Target, an HTH arsR-type domain-containing protein from Actinomycetes: MTSANENLAFDALSDRVRRRILSILGEGEFTVTEIADRVGVVGRTTVSSHLRVLRTSGIVTERRDGRLRYYSLDAEGSVRDAFNFLQSLLESSVRVADREQDRPDAARREAG

Starting nanobody, numbered sequentially rather than by an antibody scheme: ELQLVESGGGLVQAGGSLTVSCAASGSVYKINDMGWSRQAPGKERELVAEINRDGKAKYADTVKGRFTISRDNAKNTLYLQMNSLKPEDTAMYYCAAIALTDDGEYDNDYWGQGTQVTVSG

The two are predicted to dock like this:
Amino acid sequence: MTSANENLAFDALSDRVRRRILSILGEGEFTVTEIADRVGVVGRTTVSSHLRVLRTSGIVTERRDGRLRYYSLDAEGSVRDAFNFLQSLLESSVRVADREQDRPDAARREAG
Amino acid sequence: ELQLVESGGGLVQAGGSLTVSCAASGSVYKINDMGWSRQAPGKERELVAEINRDGKAKYADTVKGRFTISRDNAKNTLYLQMNSLKPEDTAMYYCAAIALTDDGEYDNDYWGQGTQVTVSG
Repeated sequence: MTSANENLAFDALSDRVRRRILSILGEGEFTVTEIADRVGVVGRTTVSSHLRVLRTSGIVTERRDGRLRYYSLDAEGSVRDAFNFLQSLLESSVRVADREQDRPDAARREAG
Repeated sequence: ELQLVESGGGLVQAGGSLTVSCAASGSVYKINDMGWSRQAPGKERELVAEINRDGKAKYADTVKGRFTISRDNAKNTLYLQMNSLKPEDTAMYYCAAIALTDDGEYDNDYWGQGTQVTVSG
């Protein structure tokens, strides 16, 4: 996964309405109208615009079932790479914090 | 299936005005909500305005007071009148519609290919 895809995913996650849409899609797949009804405060074309951003960013995928379009999270898309990147950063930060907060372990490392 | 074709884009001086149009055609039972979004180079697509079938409109804060969305339900045509244009309004403008499928059972969303608006100055 390239850094361009990570940037697209992080940019797409910066919007509150988009994060609410993703929370809804965490529960299953839905049509644009079902998503809009659950978001409640914006119109259907606003939701459709956000879904287009999420799809372009690789976070959401669209499936057709006959004439219907369903939206769902793309677990194999760019969002997985963005999560992996963030997990790596958090693990590194935790390891640094653990070394700083655990001075008795530092003394043990020096002795051993 | 619904097809959306935007037109009316072009080059305009800052402070000027321009109207873009979107013609909807094709095999659908009914067109419900319609709207405009835009995408500037290197930016994500953003909502500009939307309008329901009864004519109730909503606008993004960045265009409120300057842009007017309207629709002609008899012609299935959507309009965006853009006044007091600024260079930051430069973008590809996309038409969207929510329409019932031919069998009248479900709403789907549809998008056009876009029309370029360039504001110089």

All structures and all effects of mutations are computed predictions, not measurements.

## Candidate 1: p.Asp33Tyr and p.Gly35Gln

In the binder's CDR1, Asp33 lies against target Arg44 in a salt bridge, and Gly35 grazes target Thr45. Is this pair of mutations predicted to be affinity-enhancing, affinity-reducing or neutral?

Result: Strongly affinity-reducing in the prediction, so the starting design remains the parent. No reliable binding arrangement emerges. Lost charge, added bulk or both could be responsible.

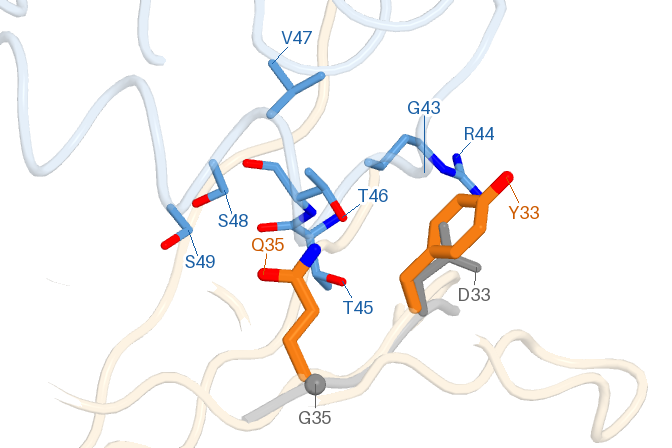
Mutations p.Asp33Tyr and p.Gly35Gln are overlaid on the parent's pose near target Arg44 and Thr45, with old side chains gray, new ones orange and target residues blue. These views use one predicted model apiece and draw its polar contacts as dashes; the text follows the consensus of the predictions, so the two can differ.

## Candidate 2: p.Asp33Glu and p.Asp103Tyr

Binder Asp33 pairs with target Arg44, and Asp103 in CDR3 with target Arg67. What is the binding outcome of changing both?

Result: No meaningful shift is predicted, and the parent stays. Glu33 keeps its salt bridge, binder Asp107 settles against target Arg44, and Tyr103 makes no lasting contact. Position 33 seems to accept either acid, while the bridge from 103 looks dispensable.

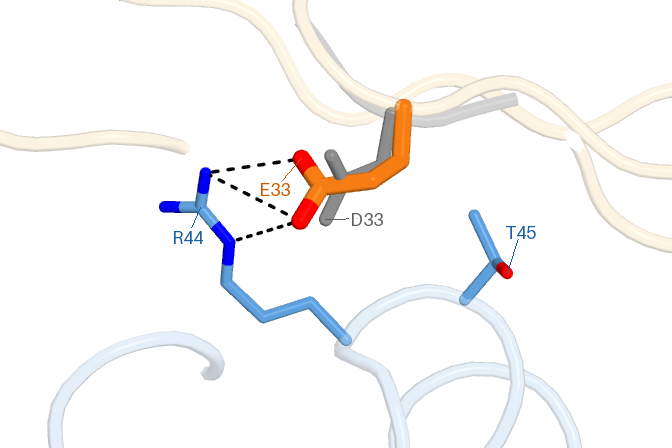
Mutation p.Asp33Glu is shown with target Arg44 and Thr45.

## Candidate 3: p.Asn32Ser

Asn32 in CDR1 only brushes target Arg44. Would serine here disrupt binding?

Result: No, predicted binding improves greatly, and this becomes the parent. Ser32 still hardly reaches Arg44, but other contacts shift. Binder Glu50 gains a hydrogen bond to the target's Thr45 backbone, binder Leu100 meets target Thr33, and binder Tyr106 moves from target Leu68 to Arg67. Binder Asp107 loses its bridge to target Arg44, and binder Asn108 its bond to the Arg67 backbone. The smaller side chain may help indirectly by letting the loops resettle.

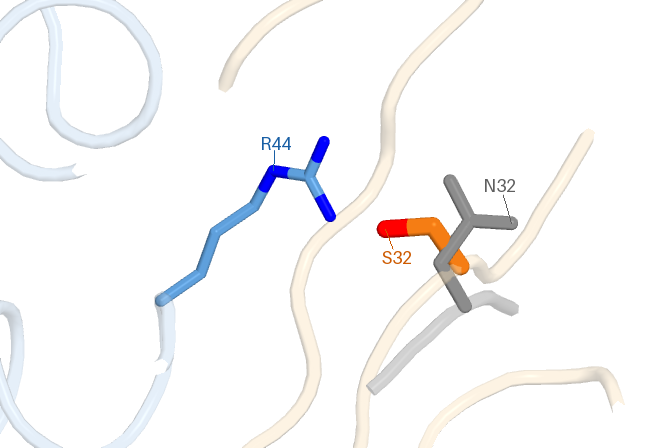
Mutation p.Asn32Ser is shown beside target Arg44.

## Candidate 4: p.Gly35Met

Binder Gly35 has only glancing contact with target Thr45. What is methionine likely to do to binding?

Result: Likely diminish it sharply, so the parent is kept. The prediction finds no convincing complex. Both glutamine and methionine here accompany large losses, suggesting little room for a long side chain.

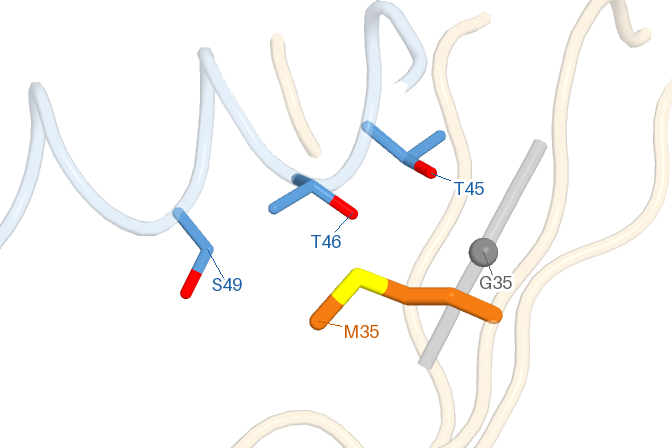
Mutation p.Gly35Met is shown with target Thr45, Thr46 and Ser49.

## Candidate 5: p.Asp107Ala

Asp107 in CDR3 nestles against target Thr31 and Thr33, hydrogen-bonding to both, while its backbone pairs with those of target Arg67 and Arg69. Would the alanine variant bind better or worse than the parent?

Result: Far worse, as modelled, and it is dropped. Its placement becomes uncertain. Alanine can still make backbone bonds, so the loss probably reflects the missing carboxylate, which accepts hydrogen bonds from the threonines.

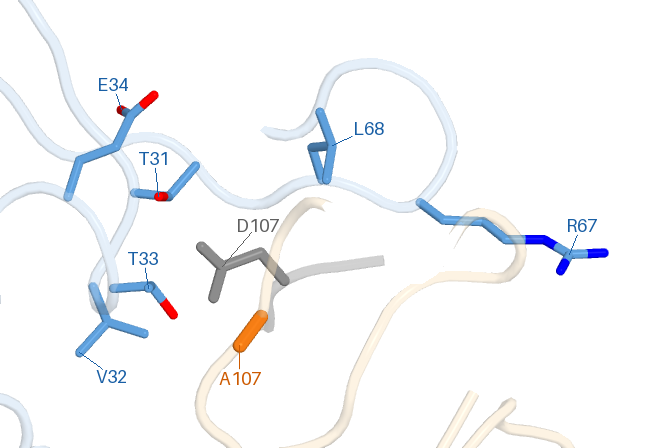
Mutation p.Asp107Ala is shown with target Thr31, Thr33 and Arg67.

## Candidate 6: p.Tyr106Trp

Tyr106 in CDR3 rests on target Arg67. Would you class tryptophan here as affinity-enhancing, affinity-reducing or neutral?

Result: Markedly affinity-reducing by prediction, leaving the parent unchanged. There is no dependable structure to inspect. Either ring can stack with arginine, so tryptophan's larger shape or lack of a hydroxyl may be the difficulty.

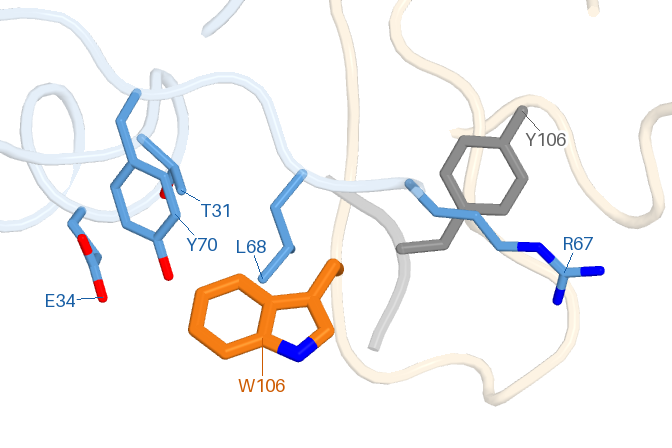
Mutation p.Tyr106Trp is overlaid on the parent's pose near target Arg67, Leu68 and Tyr70.

## Candidate 7: p.Lys30Arg and p.Ser32Asp

In CDR1, Lys30 has no consistent target partner and Ser32 skims target Arg44. What is the binding outcome of these mutations?

Result: A large predicted reduction, and neither is kept. The binder finds no clear position, despite placing an acid near an arginine. Aspartate resembles the original asparagine in size, hinting that position 32 prefers something smaller, although Arg30 could also contribute.

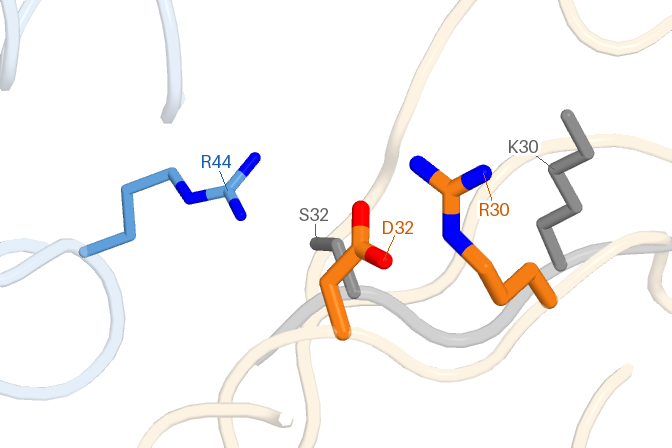
Mutations p.Lys30Arg and p.Ser32Asp are shown with target Arg44.

## Candidate 8: p.Asp109Ser

Asp109 in CDR3 fits against target Val32, Ser48 and Tyr71, hydrogen-bonding to the latter two. It also makes a salt bridge and a backbone hydrogen bond with target Arg69. Would serine disrupt binding?

Result: Yes, predicted binding is severely disrupted, and the parent stands. No well-defined complex remains. Short, neutral serine presumably cannot both reach the hydroxyls and balance the arginine's charge.

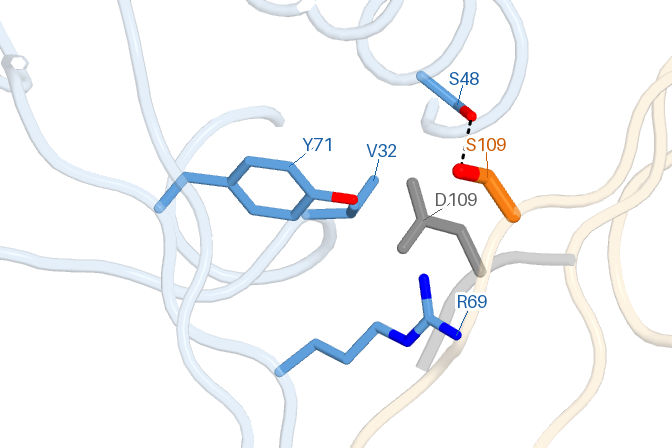
Mutation p.Asp109Ser is shown with target Val32, Ser48, Arg69 and Tyr71.

## Candidate 9: p.Asn108Gln

Asn108 in CDR3 lies along target Arg69 and hydrogen-bonds to it. What is glutamine likely to do to binding?

Result: Likely diminish it greatly, so the parent is retained. The predicted docking is unreliable. Glutamine keeps the amide but adds a methylene, which may push that group out of register.

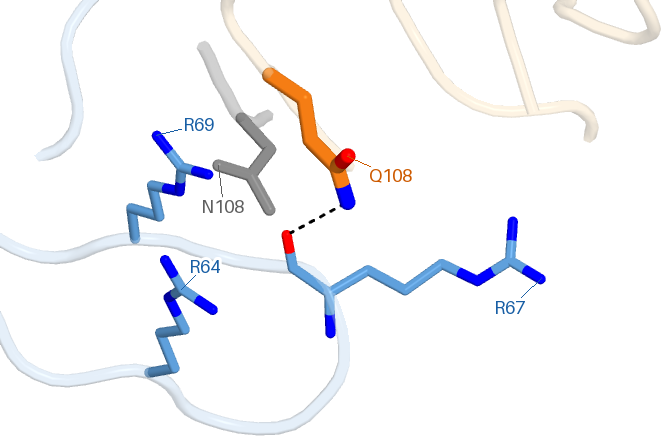
Mutation p.Asn108Gln is shown with target Arg64, Arg67 and Arg69.

## Candidate 10: p.Glu50Leu

Glu50 in CDR2 touches target Gly43 and hydrogen-bonds to the backbone of target Gly43, Thr45 and Thr46, as well as to both threonine side chains. Would the leucine variant bind better or worse than the parent?

Result: Much worse in the prediction, and it is set aside. No trustworthy arrangement appears. Leucine's side chain cannot accept hydrogen bonds, so it probably leaves this polar patch unsatisfied.

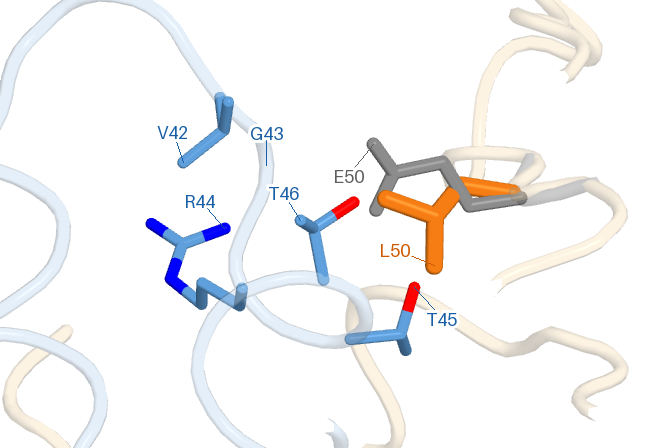
Mutation p.Glu50Leu is overlaid on the parent's pose near target Gly43, Thr45 and Thr46.

## Candidate 11: p.Met34Ser and p.Ala99Val

Met34 in CDR1 just reaches target Thr45, while Ala99 in CDR3 has no regular target contact. Is this pair affinity-enhancing, affinity-reducing or neutral?

Result: Affinity-enhancing, as computed, and both mutations enter the parent. Ser34 makes a backbone hydrogen bond with target Thr45, while Val99 still lacks a stable partner. Binder Glu50 now leans on Thr45 and lets go of target Gly43. Binder Arg45 no longer presses against target Arg52, though these like charges stay close. A better fit around Thr45 may explain the gain, but neither mutation can be credited alone.

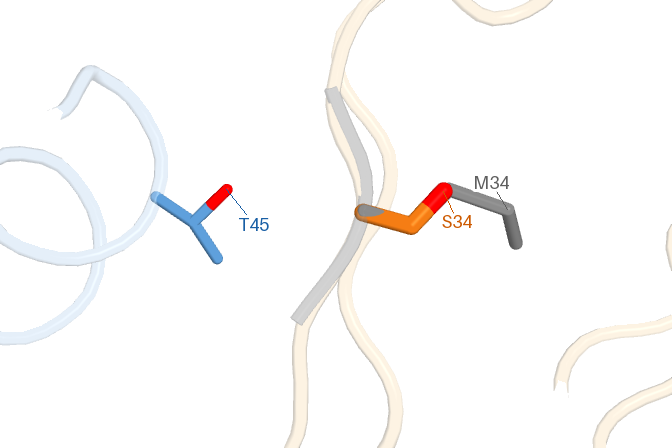
Mutation p.Met34Ser is shown beside target Thr45.

## Candidate 12: p.Gly104Thr

Gly104 in CDR3 lightly touches target Leu68. What is the binding outcome of threonine here?

Result: A large predicted reduction, so glycine stays. Thr104 makes no sustained contact. Binder Asp107 loses its backbone pairing with target Arg67 and Arg69, whose backbones bond to binder Asn108 instead, and binder Tyr29 loses its hydrogen bond to Arg67. Glycine may permit a turn that branched threonine distorts.

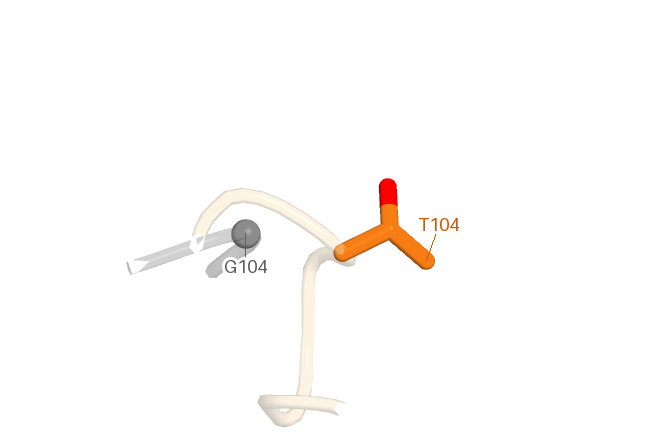
Mutation p.Gly104Thr is shown with no target residue near enough to draw.

## Candidate 13: p.Asp33Pro and p.Arg53Lys

Binder Asp33 forms a salt bridge with target Arg44, while Arg53 in CDR2 puts a positive charge near that same arginine. Would these mutations disrupt binding?

Result: Yes, modelled binding falls steeply, and the parent holds. The complex is poorly defined. Proline removes the acid and constrains the backbone, while lysine preserves the like charge. This fits a preference for an acid at 33, although that position is never changed alone.

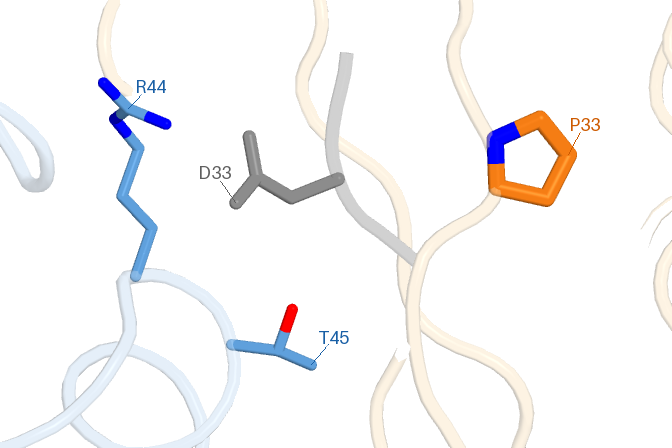
Mutation p.Asp33Pro is overlaid on the parent's pose near target Arg44 and Thr45.

## Candidate 14: p.Asn108Gly and p.Asp109Thr

Binder Asn108 and Asp109 both hold target Arg69, and Asp109 also bonds to target Ser48 and Tyr71. What is this pair likely to do to binding?

Result: Likely diminish it substantially, and neither mutation is kept. No credible placement is predicted. Losing the charge at 109 might suffice, as serine there suggests, so glycine's share is unknown.

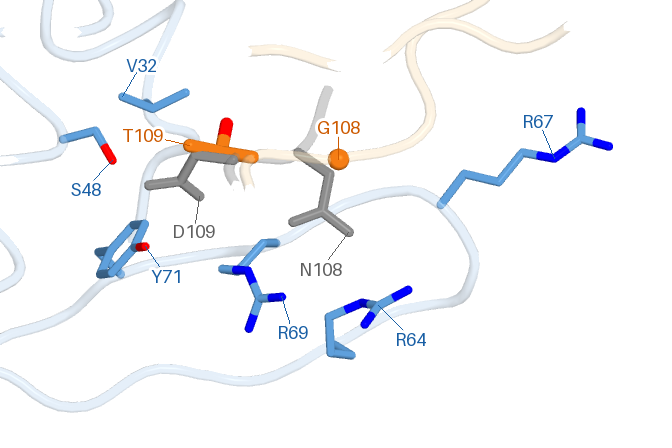
Mutations p.Asn108Gly and p.Asp109Thr are overlaid on the parent's pose near target Ser48, Arg69 and Tyr71.

## Candidate 15: p.Asn108Tyr

Binder Asn108 sits against target Arg69, sharing a hydrogen bond with it. Would the tyrosine variant bind better or worse than the parent?

Result: Far worse by prediction, so asparagine remains. The new contacts cannot be read with confidence. Together with glutamine, tyrosine suggests that this position tolerates little extra size.

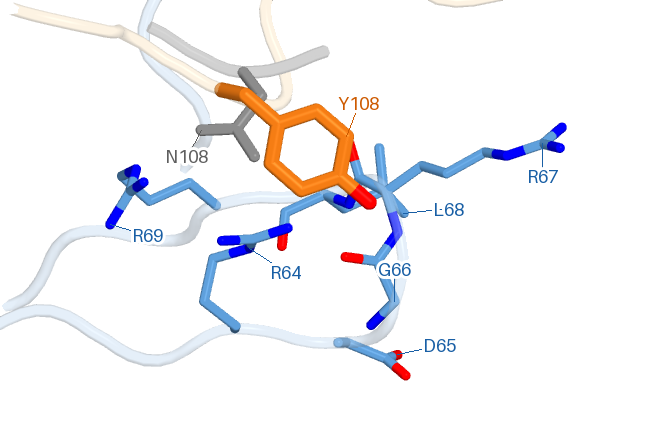
Mutation p.Asn108Tyr is overlaid on the parent's pose near target Arg64, Arg67 and Arg69.

## Candidate 16: p.Asp107Glu and p.Asp109Glu

Binder Asp107 bonds to target Thr31 and Thr33, and binder Asp109 to target Ser48, Arg69 and Tyr71. Is lengthening both acids affinity-enhancing, affinity-reducing or neutral?

Result: Strongly affinity-reducing, as predicted, and the parent is kept. The binder has no settled orientation. Charge is preserved, so reach probably matters at one or both positions.

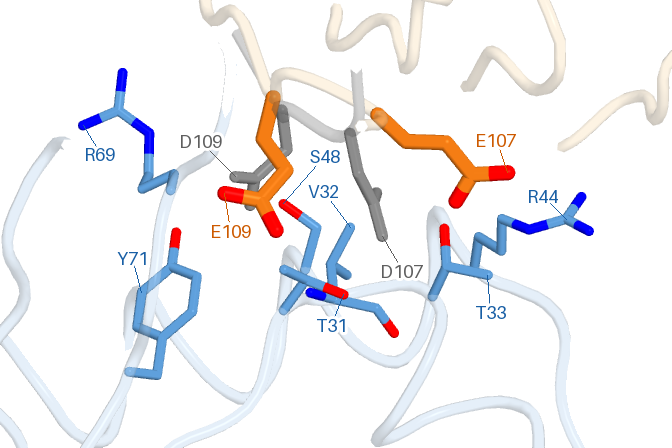
Mutations p.Asp107Glu and p.Asp109Glu are overlaid on the parent's pose near target Thr31, Thr33, Ser48, Arg69 and Tyr71.

## What the predictions favor

The best design is candidate 11, carrying p.Asn32Ser, p.Met34Ser and p.Ala99Val. It has a confidently modelled interface and is predicted to bind far better than the starting nanobody.

Final sequence: ELQLVESGGGLVQAGGSLTVSCAASGSVYKISDSGWSRQAPGKERELVAEINRDGKAKYADTVKGRFTISRDNAKNTLYLQMNSLKPEDTAMYYCAAIVLTDDGEYDNDYWGQGTQVTVSG

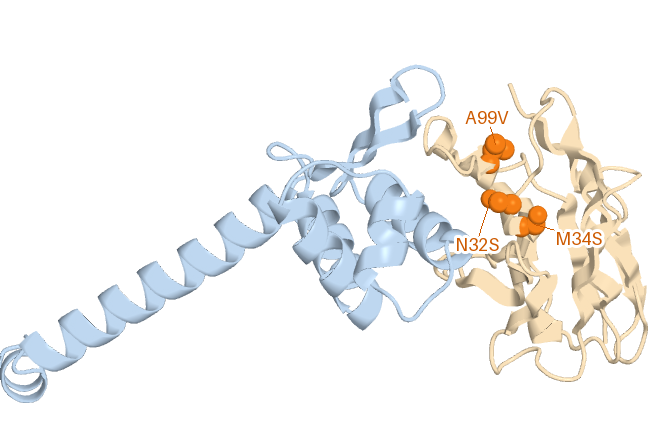
The final complex shows the target in pale blue, the binder in pale orange and the side chains changed from the start as orange spheres.

The predictions favor short polar side chains in the binder's CDR3: Asp107 for target Thr31 and Thr33, Asn108 for target Arg69, and Asp109 for target Ser48, Arg69 and Tyr71. They also favor binder Tyr106 against target Arg67, the hydrogen-bonding acid of binder Glu50 at target Thr45 and Thr46, and probably an acid at binder position 33 facing target Arg44. Binder Leu47, Ile98, Leu100 and Trp111 supply nonpolar packing, though no candidate tests them.

The predicted gains come from beside these main contacts: binder Ser32, and Ser34 together with Val99. The predictions argue against replacing the binder's Gly35 or Gly104 with bulkier residues, enlarging positions 106 or 108, removing the acids at 50, 107 or 109, and lengthening Asp107 and Asp109 together. This target appears to want the fit of each side chain preserved as well as its charge.